Researcher: The target is the ribonuclease P protein component from unclassified Nitrospirota: MARLSEDRSFFLKKSGDIERVKKTGRRLPTPLFNLMSCRSDMPHARVGVIVGKRLGGAVVRNRAKRLFRELARRVRGRLVPGRDLLIFPRHGALEAAPLVLQEAWLAALRQQALMRSSEEA

The starting minibinder is: QEELSESEMLQIIFILWLIAVESDDEEIKKLAIDLMKEFKERAKKEGNYDMFEMLEEILESLKKQQ

Predicted complex (target, then binder):
């Protein structure tokens, strides 16, 4: 119950919100994924994971979605409010060691100033 | 001497990318960027278009931060 309610408000679902971030967001390419982010009027951050057919078949795409949604959940409370993020996994993310992927994710968040300081949490 | 696997190249590129985006040392950042350019040319010669495109995007992004 609590997890479903938190996921509903945390993960971007509406196509209009997704298209706005795609059109206006600040893009950061990394070796394992692309990250886009922009400001929003929401009181908290929201995250969408966008997987295209180029990544692979349905099993591969669903695995990528689960992987990045879990990474996003782990930092939910540390994200700067009023931000919408989109993550576009590359194939390399599925081959990377979990620690490498986690470090890439955290570094990308730092580069776009999307992490609150640990003292503010 | 020996060929690097795609997995090994990706790990090296990740380390170079971290240096380029997080280091305070401009000389080390420049070296990391130059090495990524070498990996980009290698990817092009080997027909690894996904790695070539990834490195092209990264290097273009780093230029814009200059």
């Amino acid at each position: 119950m609590a997890r479903l309610s938190e996921d509903r408000s945390f993960f971007l679902k509406k196509s209009g919100d997704i298209e706005r971030v795609k059109k206006t967001g600040r893009r950061l390419p990394t070796p394992l994924f692309n990250l886009m982010s922009c400001r929003s009027d929401m009181p908290h951050a929201r995250v969408g994971v966008i997987v295209g057919k180029r990544l692979g078949g349905a099993v591969v795409r669903n695995r990528a979605k689960r992987l990045f949604r879990e990474l996003a959940r782990r930092v939910r409370g540390r994200l700067v409010p009023g931000r919408d993020l989109l993550i576009f996994p590359r194939h390399g993310a599925l081959e990377a060691a979990p620690l490498v992927l986690q470090e890439a994710w955290l570094a990308a968040l730092r580069q776009q100033a999307l992490m609150r300081s640990s003292e503010e949490a | 001497q020996e060929e690097l696997s795609e997995s090994e190249m990706l790990q090296i590129i990740f380390i170079l990318w971290l240096i380029a985006v997080e280091s305070d040392d401009e000389e080390i950042k420049k070296l990391a960027i130059d090495l990524m350019k070498e990996f980009k040319e290698r990817a092009k010669k080997e027909g690894n278009y996904d790695m070539f495109e990834m490195l092209e995007e990264i290097l273009e992004s780093l230029k814009k931060q200059q």

Modeller: All structures and binding outcomes here are computed predictions, not measurements.

Researcher: Does D50Q+M54R strengthen the binder's hold on the target?

Modeller: No, predicted binding gets much weaker. Binder D50 and E53 both lose their salt bridges to target R54. The arginine replacing M54 still touches target P31 and R90 and adds hydrogen bonds to the target backbone, but its positive charge sits near R90, probably causing repulsion.

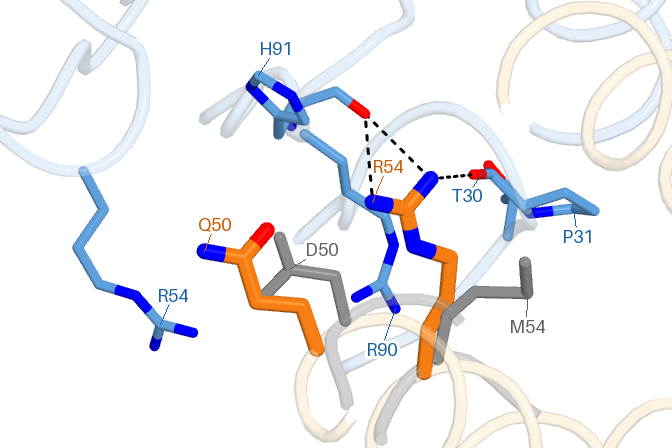
D50Q+M54R near target P31, R54, R90 and H91, with old side chains gray, new ones orange and target residues blue. Only one of the repeated predictions is pictured each time, with dashes for its possible hydrogen bonds; the text counts only contacts that most of the models share.

Researcher: Should L10I+F14E+V21A+E57L be considered a gain-of-binding candidate?

Modeller: No, predicted binding falls sharply. Originally, binder F14 lies against target V100, E103 and A104, V21 meets target Q111, and E57 pairs with target R27 and R90. The candidate cannot be placed reliably, so there are no new contacts to explain the loss.

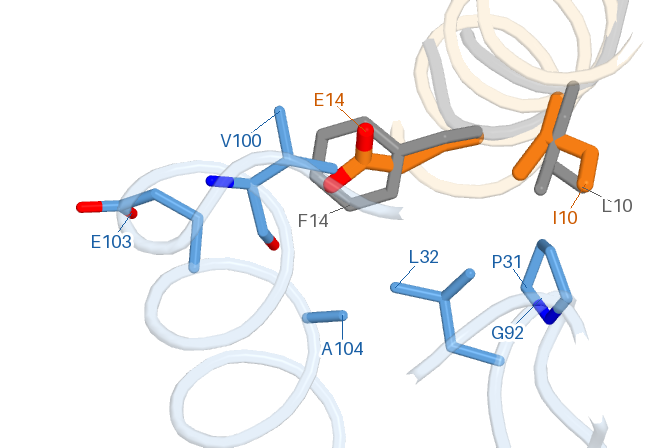
F14E and L10I, overlaid on the earlier pose, near target P31, G92, V100 and E103.

Researcher: Is binding preserved with L18V+E57N?

Modeller: No, it is predicted to be greatly reduced. Position 18 only grazes target A107 either way, while N57 trades salt bridges with target R27 and R90 for contact with P29. The bridges to target R54 and the hydrogen bond to Q111 also vanish, and these losses may add up.

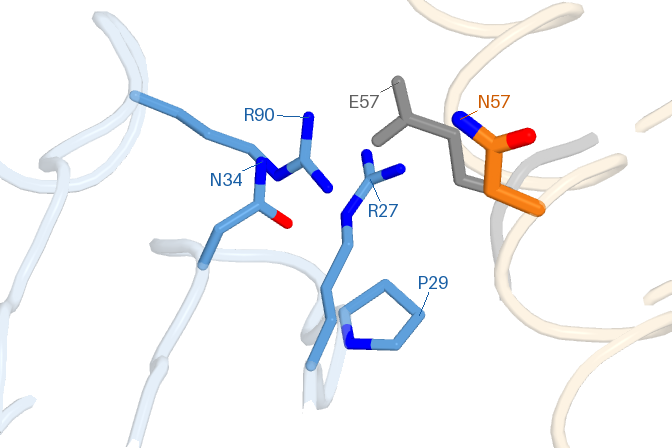
E57N near target R27, P29 and R90.

Researcher: In what direction, if any, would F14T+E57S move binding?

Modeller: Upward in the prediction, making this the best design so far. The smaller T14 keeps target V100 and exchanges E103 and A104 for P31 and L32. Binder W17 now reaches target A104, and binder Q11 hydrogen-bonds to the target's A97 backbone. S57 rests on target P29 without the old salt bridges. A better-seated first helix may outweigh that loss, though neither mutation is tested alone.

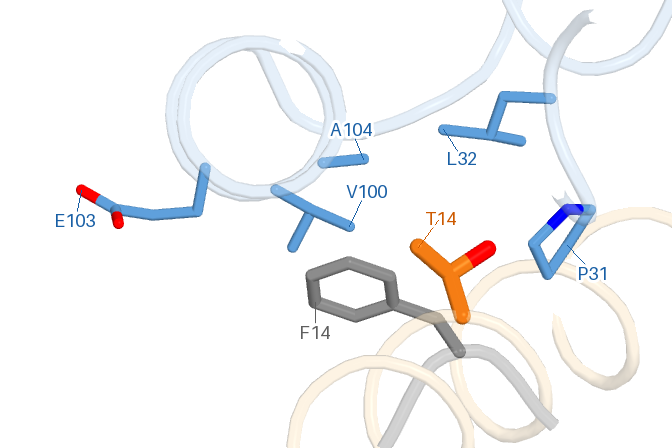
F14T among target P31, L32, V100, E103 and A104.

Researcher: Does adding S7A+L10T+I58V+S61W make it bind less well?

Modeller: No, it is predicted to bind better and becomes the best design so far. In the third helix, S61 touches only target P29, whereas W61 also covers L28 and Q111 and hydrogen-bonds to the R27 backbone. The other three positions keep similar contacts, so the broad ring on this target strand is a plausible, unproven cause.

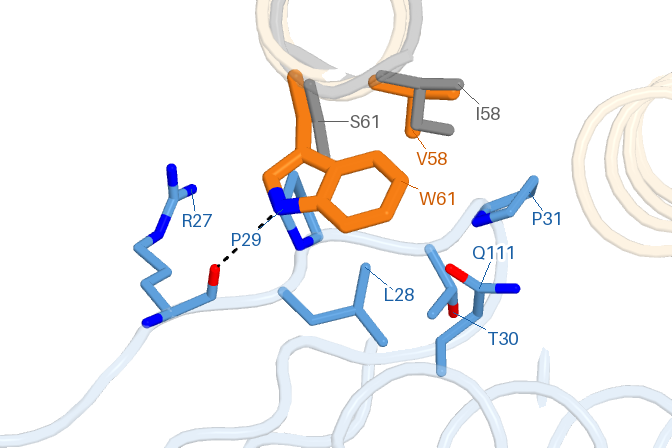
I58V and S61W beside target R27 through P31 and Q111.

Researcher: With those carried forward, does A7F+T10V+V21N+E53K tighten the hold?

Modeller: No, modelled binding weakens. Binder V21 sits against target Q111 and hydrogen-bonds to it through its own backbone; the polar N21 merely brushes it, which may explain the drop. Positions 7 and 10 change little, and K53 loses a faint contact with target R54.

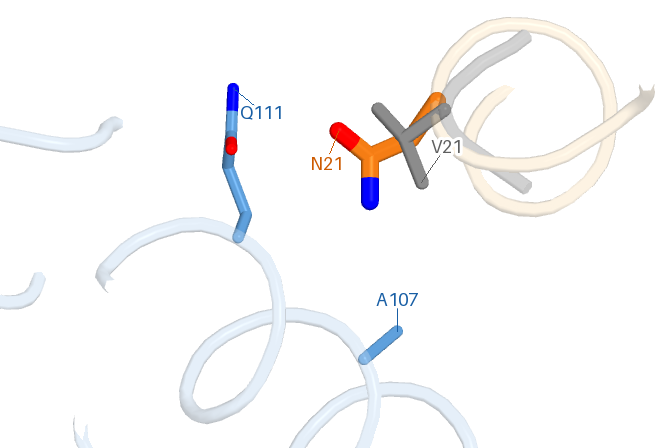
V21N near target A107 and Q111.

Researcher: Does Q11K+T14A+L18P+E22Q count as a gain?

Modeller: No, it loses predicted binding. K11 lets go of target A97 and V100, A14 retains only target L32, and Q22 replaces the salt bridge to target R110 with hydrogen bonds to it and E103. Proline at 18 may also strain the first helix.

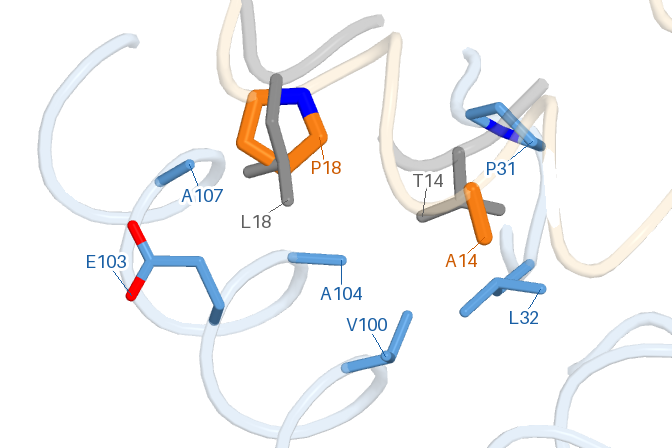
T14A and L18P near target L32, V100, E103 and A107.

Researcher: Does Q11M+E22I+E53V+M54F preserve binding?

Modeller: No, computed binding is much reduced. M11 and F54 touch more of the target, but the hydrogen bonds to target A97 and Q111 disappear, as do the salt bridges to R110 and R54. Extra nonpolar contact seems a poor substitute.

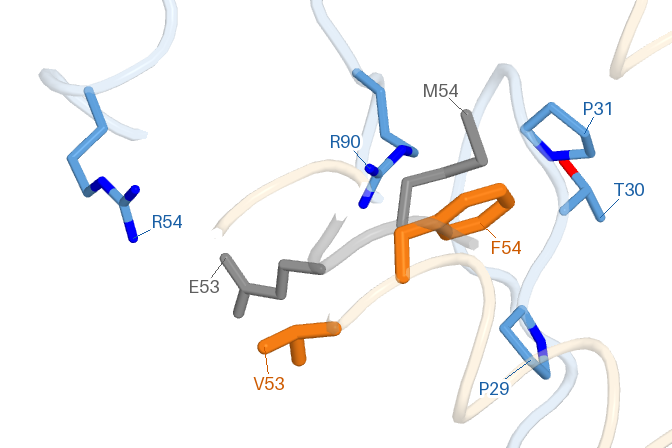
M54F and E53V near target T30, P31, R54 and R90.

Researcher: Which way, if any, does E22Y+M54Y move binding?

Modeller: Steeply downward, by prediction. Y22 has a hydrogen bond to target R110 in place of the salt bridge. Y54 adds hydrogen bonds to target T30, F33 and N34, yet binder V58 loses target P31 and binder V21 loses its bond to target Q111. The bulky rings may displace their neighbours.

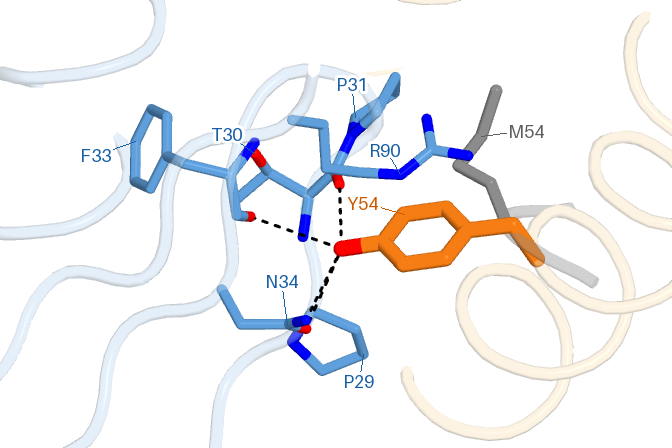
M54Y among target T30, P31, F33, N34 and R90.

Researcher: Does Q11W+T14N+E22K+D50E bind less well than the best design so far?

Modeller: Yes, it is expected to. W11 lacks the hydrogen bond to target A97, and N14 loses target V100. K22 reverses the charge that pairs with target R110, while E50, though still acidic, fails to bridge to target R54.

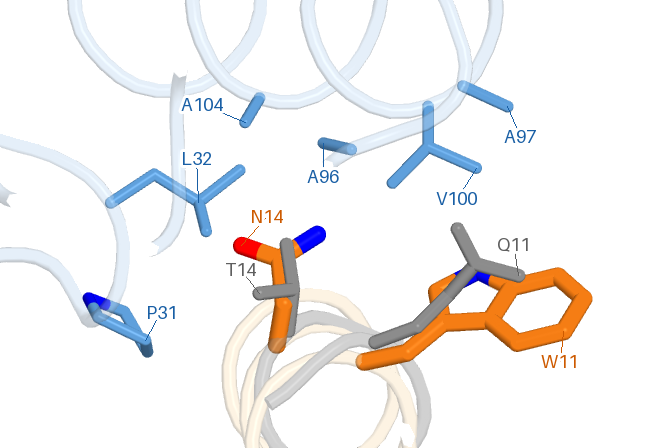
T14N and Q11W near target P31, L32, A97 and V100.

Researcher: Does A7S+Q11L+T14F+W61N strengthen binding?

Modeller: No, predicted binding gets weaker. F14 returns to target E103 and A104 while binder W17 loses target A104 and A108, suggesting the rings compete for room. N61 keeps only target P29, and the L11 side chain cannot hydrogen-bond to target A97.

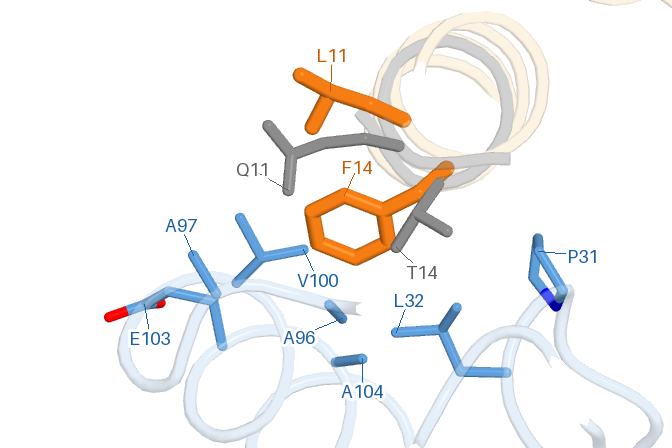
T14F and Q11L near target A97, V100, E103 and A104.

Researcher: Is L18V+S57P a gain-of-binding candidate?

Modeller: No, the predicted effect is about neutral, so it is not kept. Position 18 shifts from target E103 to A104 and A107, and P57 meets target P29 as serine does. Binder V21 loses its hydrogen bond to target Q111, so that bond appears dispensable here.

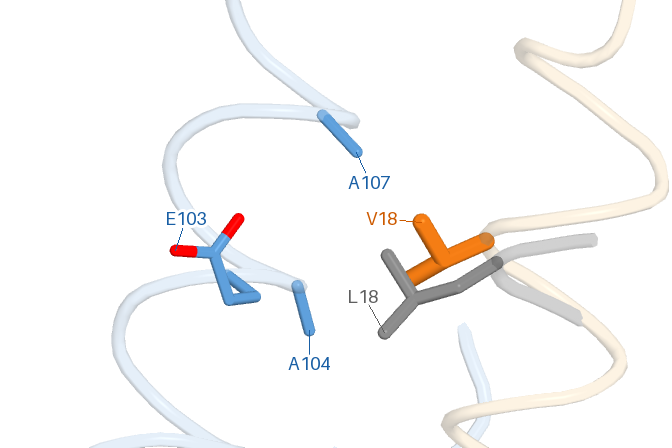
L18V near target E103, A104 and A107.

Researcher: Is binding preserved with T10G+I13W?

Modeller: No, modelled binding drops heavily. W13 touches only target P31, just as isoleucine does, while binder T14 loses that proline and binder D50 loses its salt bridge. The larger ring may crowd the target loop, and glycine may loosen the binder's helix.

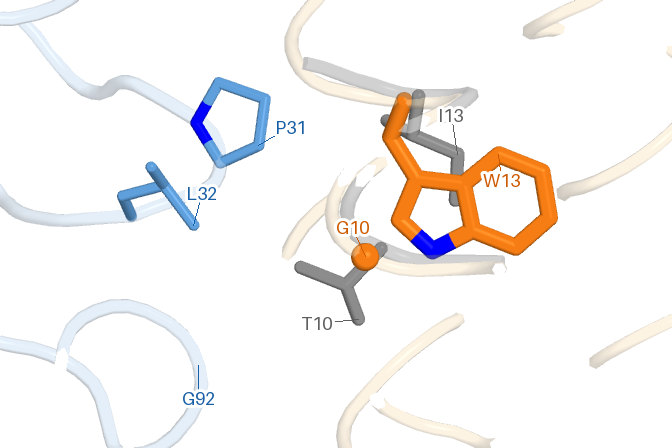
I13W and T10G beside target P31, L32 and G92.

Researcher: Where, if anywhere, does Q11Y+E22V+M54E+V58N take binding?

Modeller: Far downward in the prediction. E54 gains a salt bridge to target R90, but V22 loses the one to target R110. Y11 gives up the hydrogen bond to target A97, and N58 loses target P29, its polar amide probably ill suited to this proline-rich patch.

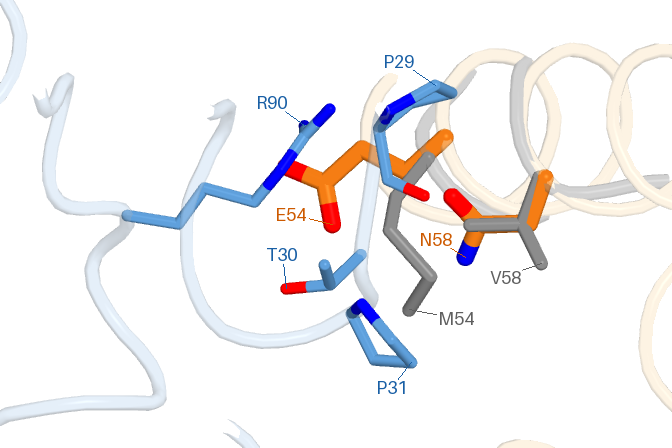
V58N and M54E near target P29, T30, P31 and R90.

Researcher: Does W17R+S57V bind less well than the best design so far?

Modeller: Yes, far less well, as modelled. Binder W17 spans target T30 and P31 and the helix bearing A104, A107 and A108. Arginine keeps only T30 and adds a hydrogen bond to the target's P29 backbone. Since V57 keeps serine's contact, the missing ring is the likelier cause.

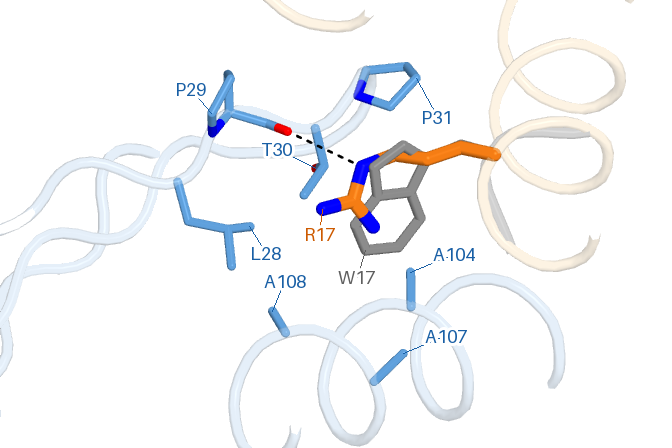
W17R among target P29, T30, P31, A104, A107 and A108.

Researcher: Does W17L+L18N+E53Y+S57F give a firmer hold?

Modeller: No, predicted binding is much weaker, and the binder sits differently. L17 moves to target V100, N18 bonds to the target's A97 backbone, and Y53 skims target P29. F57 takes over target T30, A107 and A108, apparently without making up for the tryptophan.

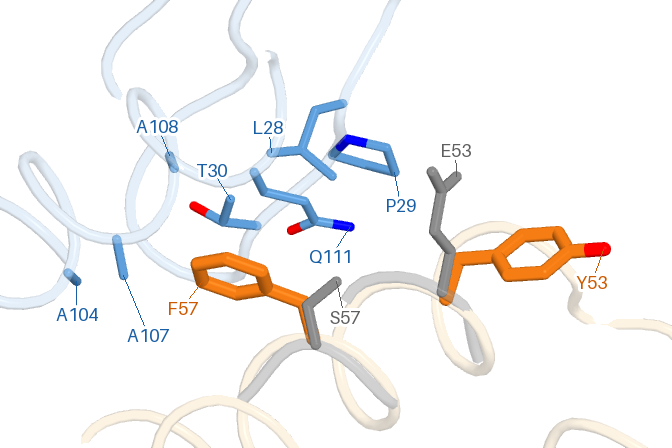
S57F and E53Y near target P29, T30, A107 and A108, with the old binder overlaid on the new pose.

Researcher: Should L18I+E22P+M54L+V58A be considered a gain?

Modeller: No, the predicted loss is large. I18 adds target A104, but P22 loses target A107 and R110, and L54 loses target R90. A58 seems too short to reach target P29, T30 and P31.

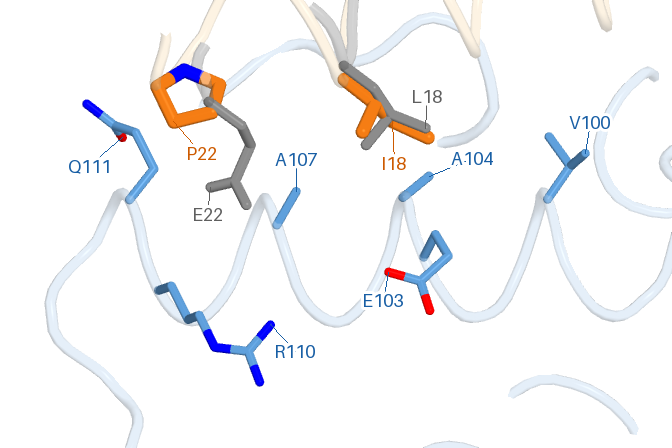
L18I and E22P near target E103, A104, A107 and R110.

Researcher: Which design is best overall?

Modeller: The one carrying S7A+L10T+F14T+E57S+I58V+S61W, with a confidently modelled interface and far better predicted binding than the start: QEELSEAEMTQIITILWLIAVESDDEEIKKLAIDLMKEFKERAKKEGNYDMFEMLESVLEWLKKQQ

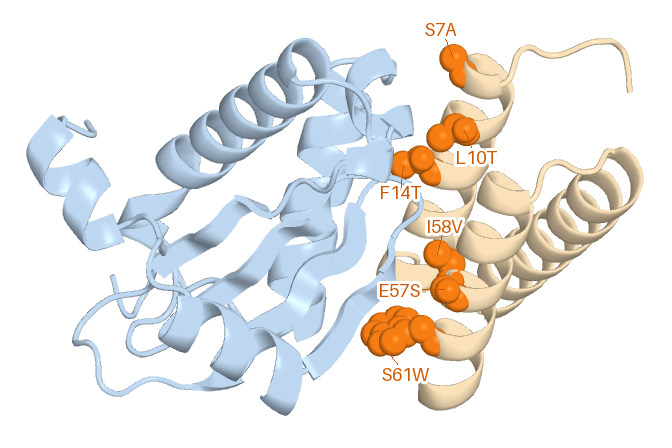
The final complex, with the target pale blue, the binder pale orange and mutated side chains as orange spheres.

Researcher: What does this target want from a binder?

Modeller: The predictions favor close packing around target P29, T30 and P31, supplied by binder I13, W17, M54 and V58. They favor tryptophans at 17 and 61 that also reach the target helix, with a small threonine at 14 leaving room. Around this core, they favor binder Q11 bonding to the target's A97 backbone, V21 against target Q111, and acidic E22 and D50 facing target R110 and R54.

Binder positions 18 and 57 tolerate some change. The predictions argue against replacing W17, M54 or E22, adding bulk at 13 or 14, or making 58 tiny or polar. Every candidate combines mutations, so each of these preferences is an inference.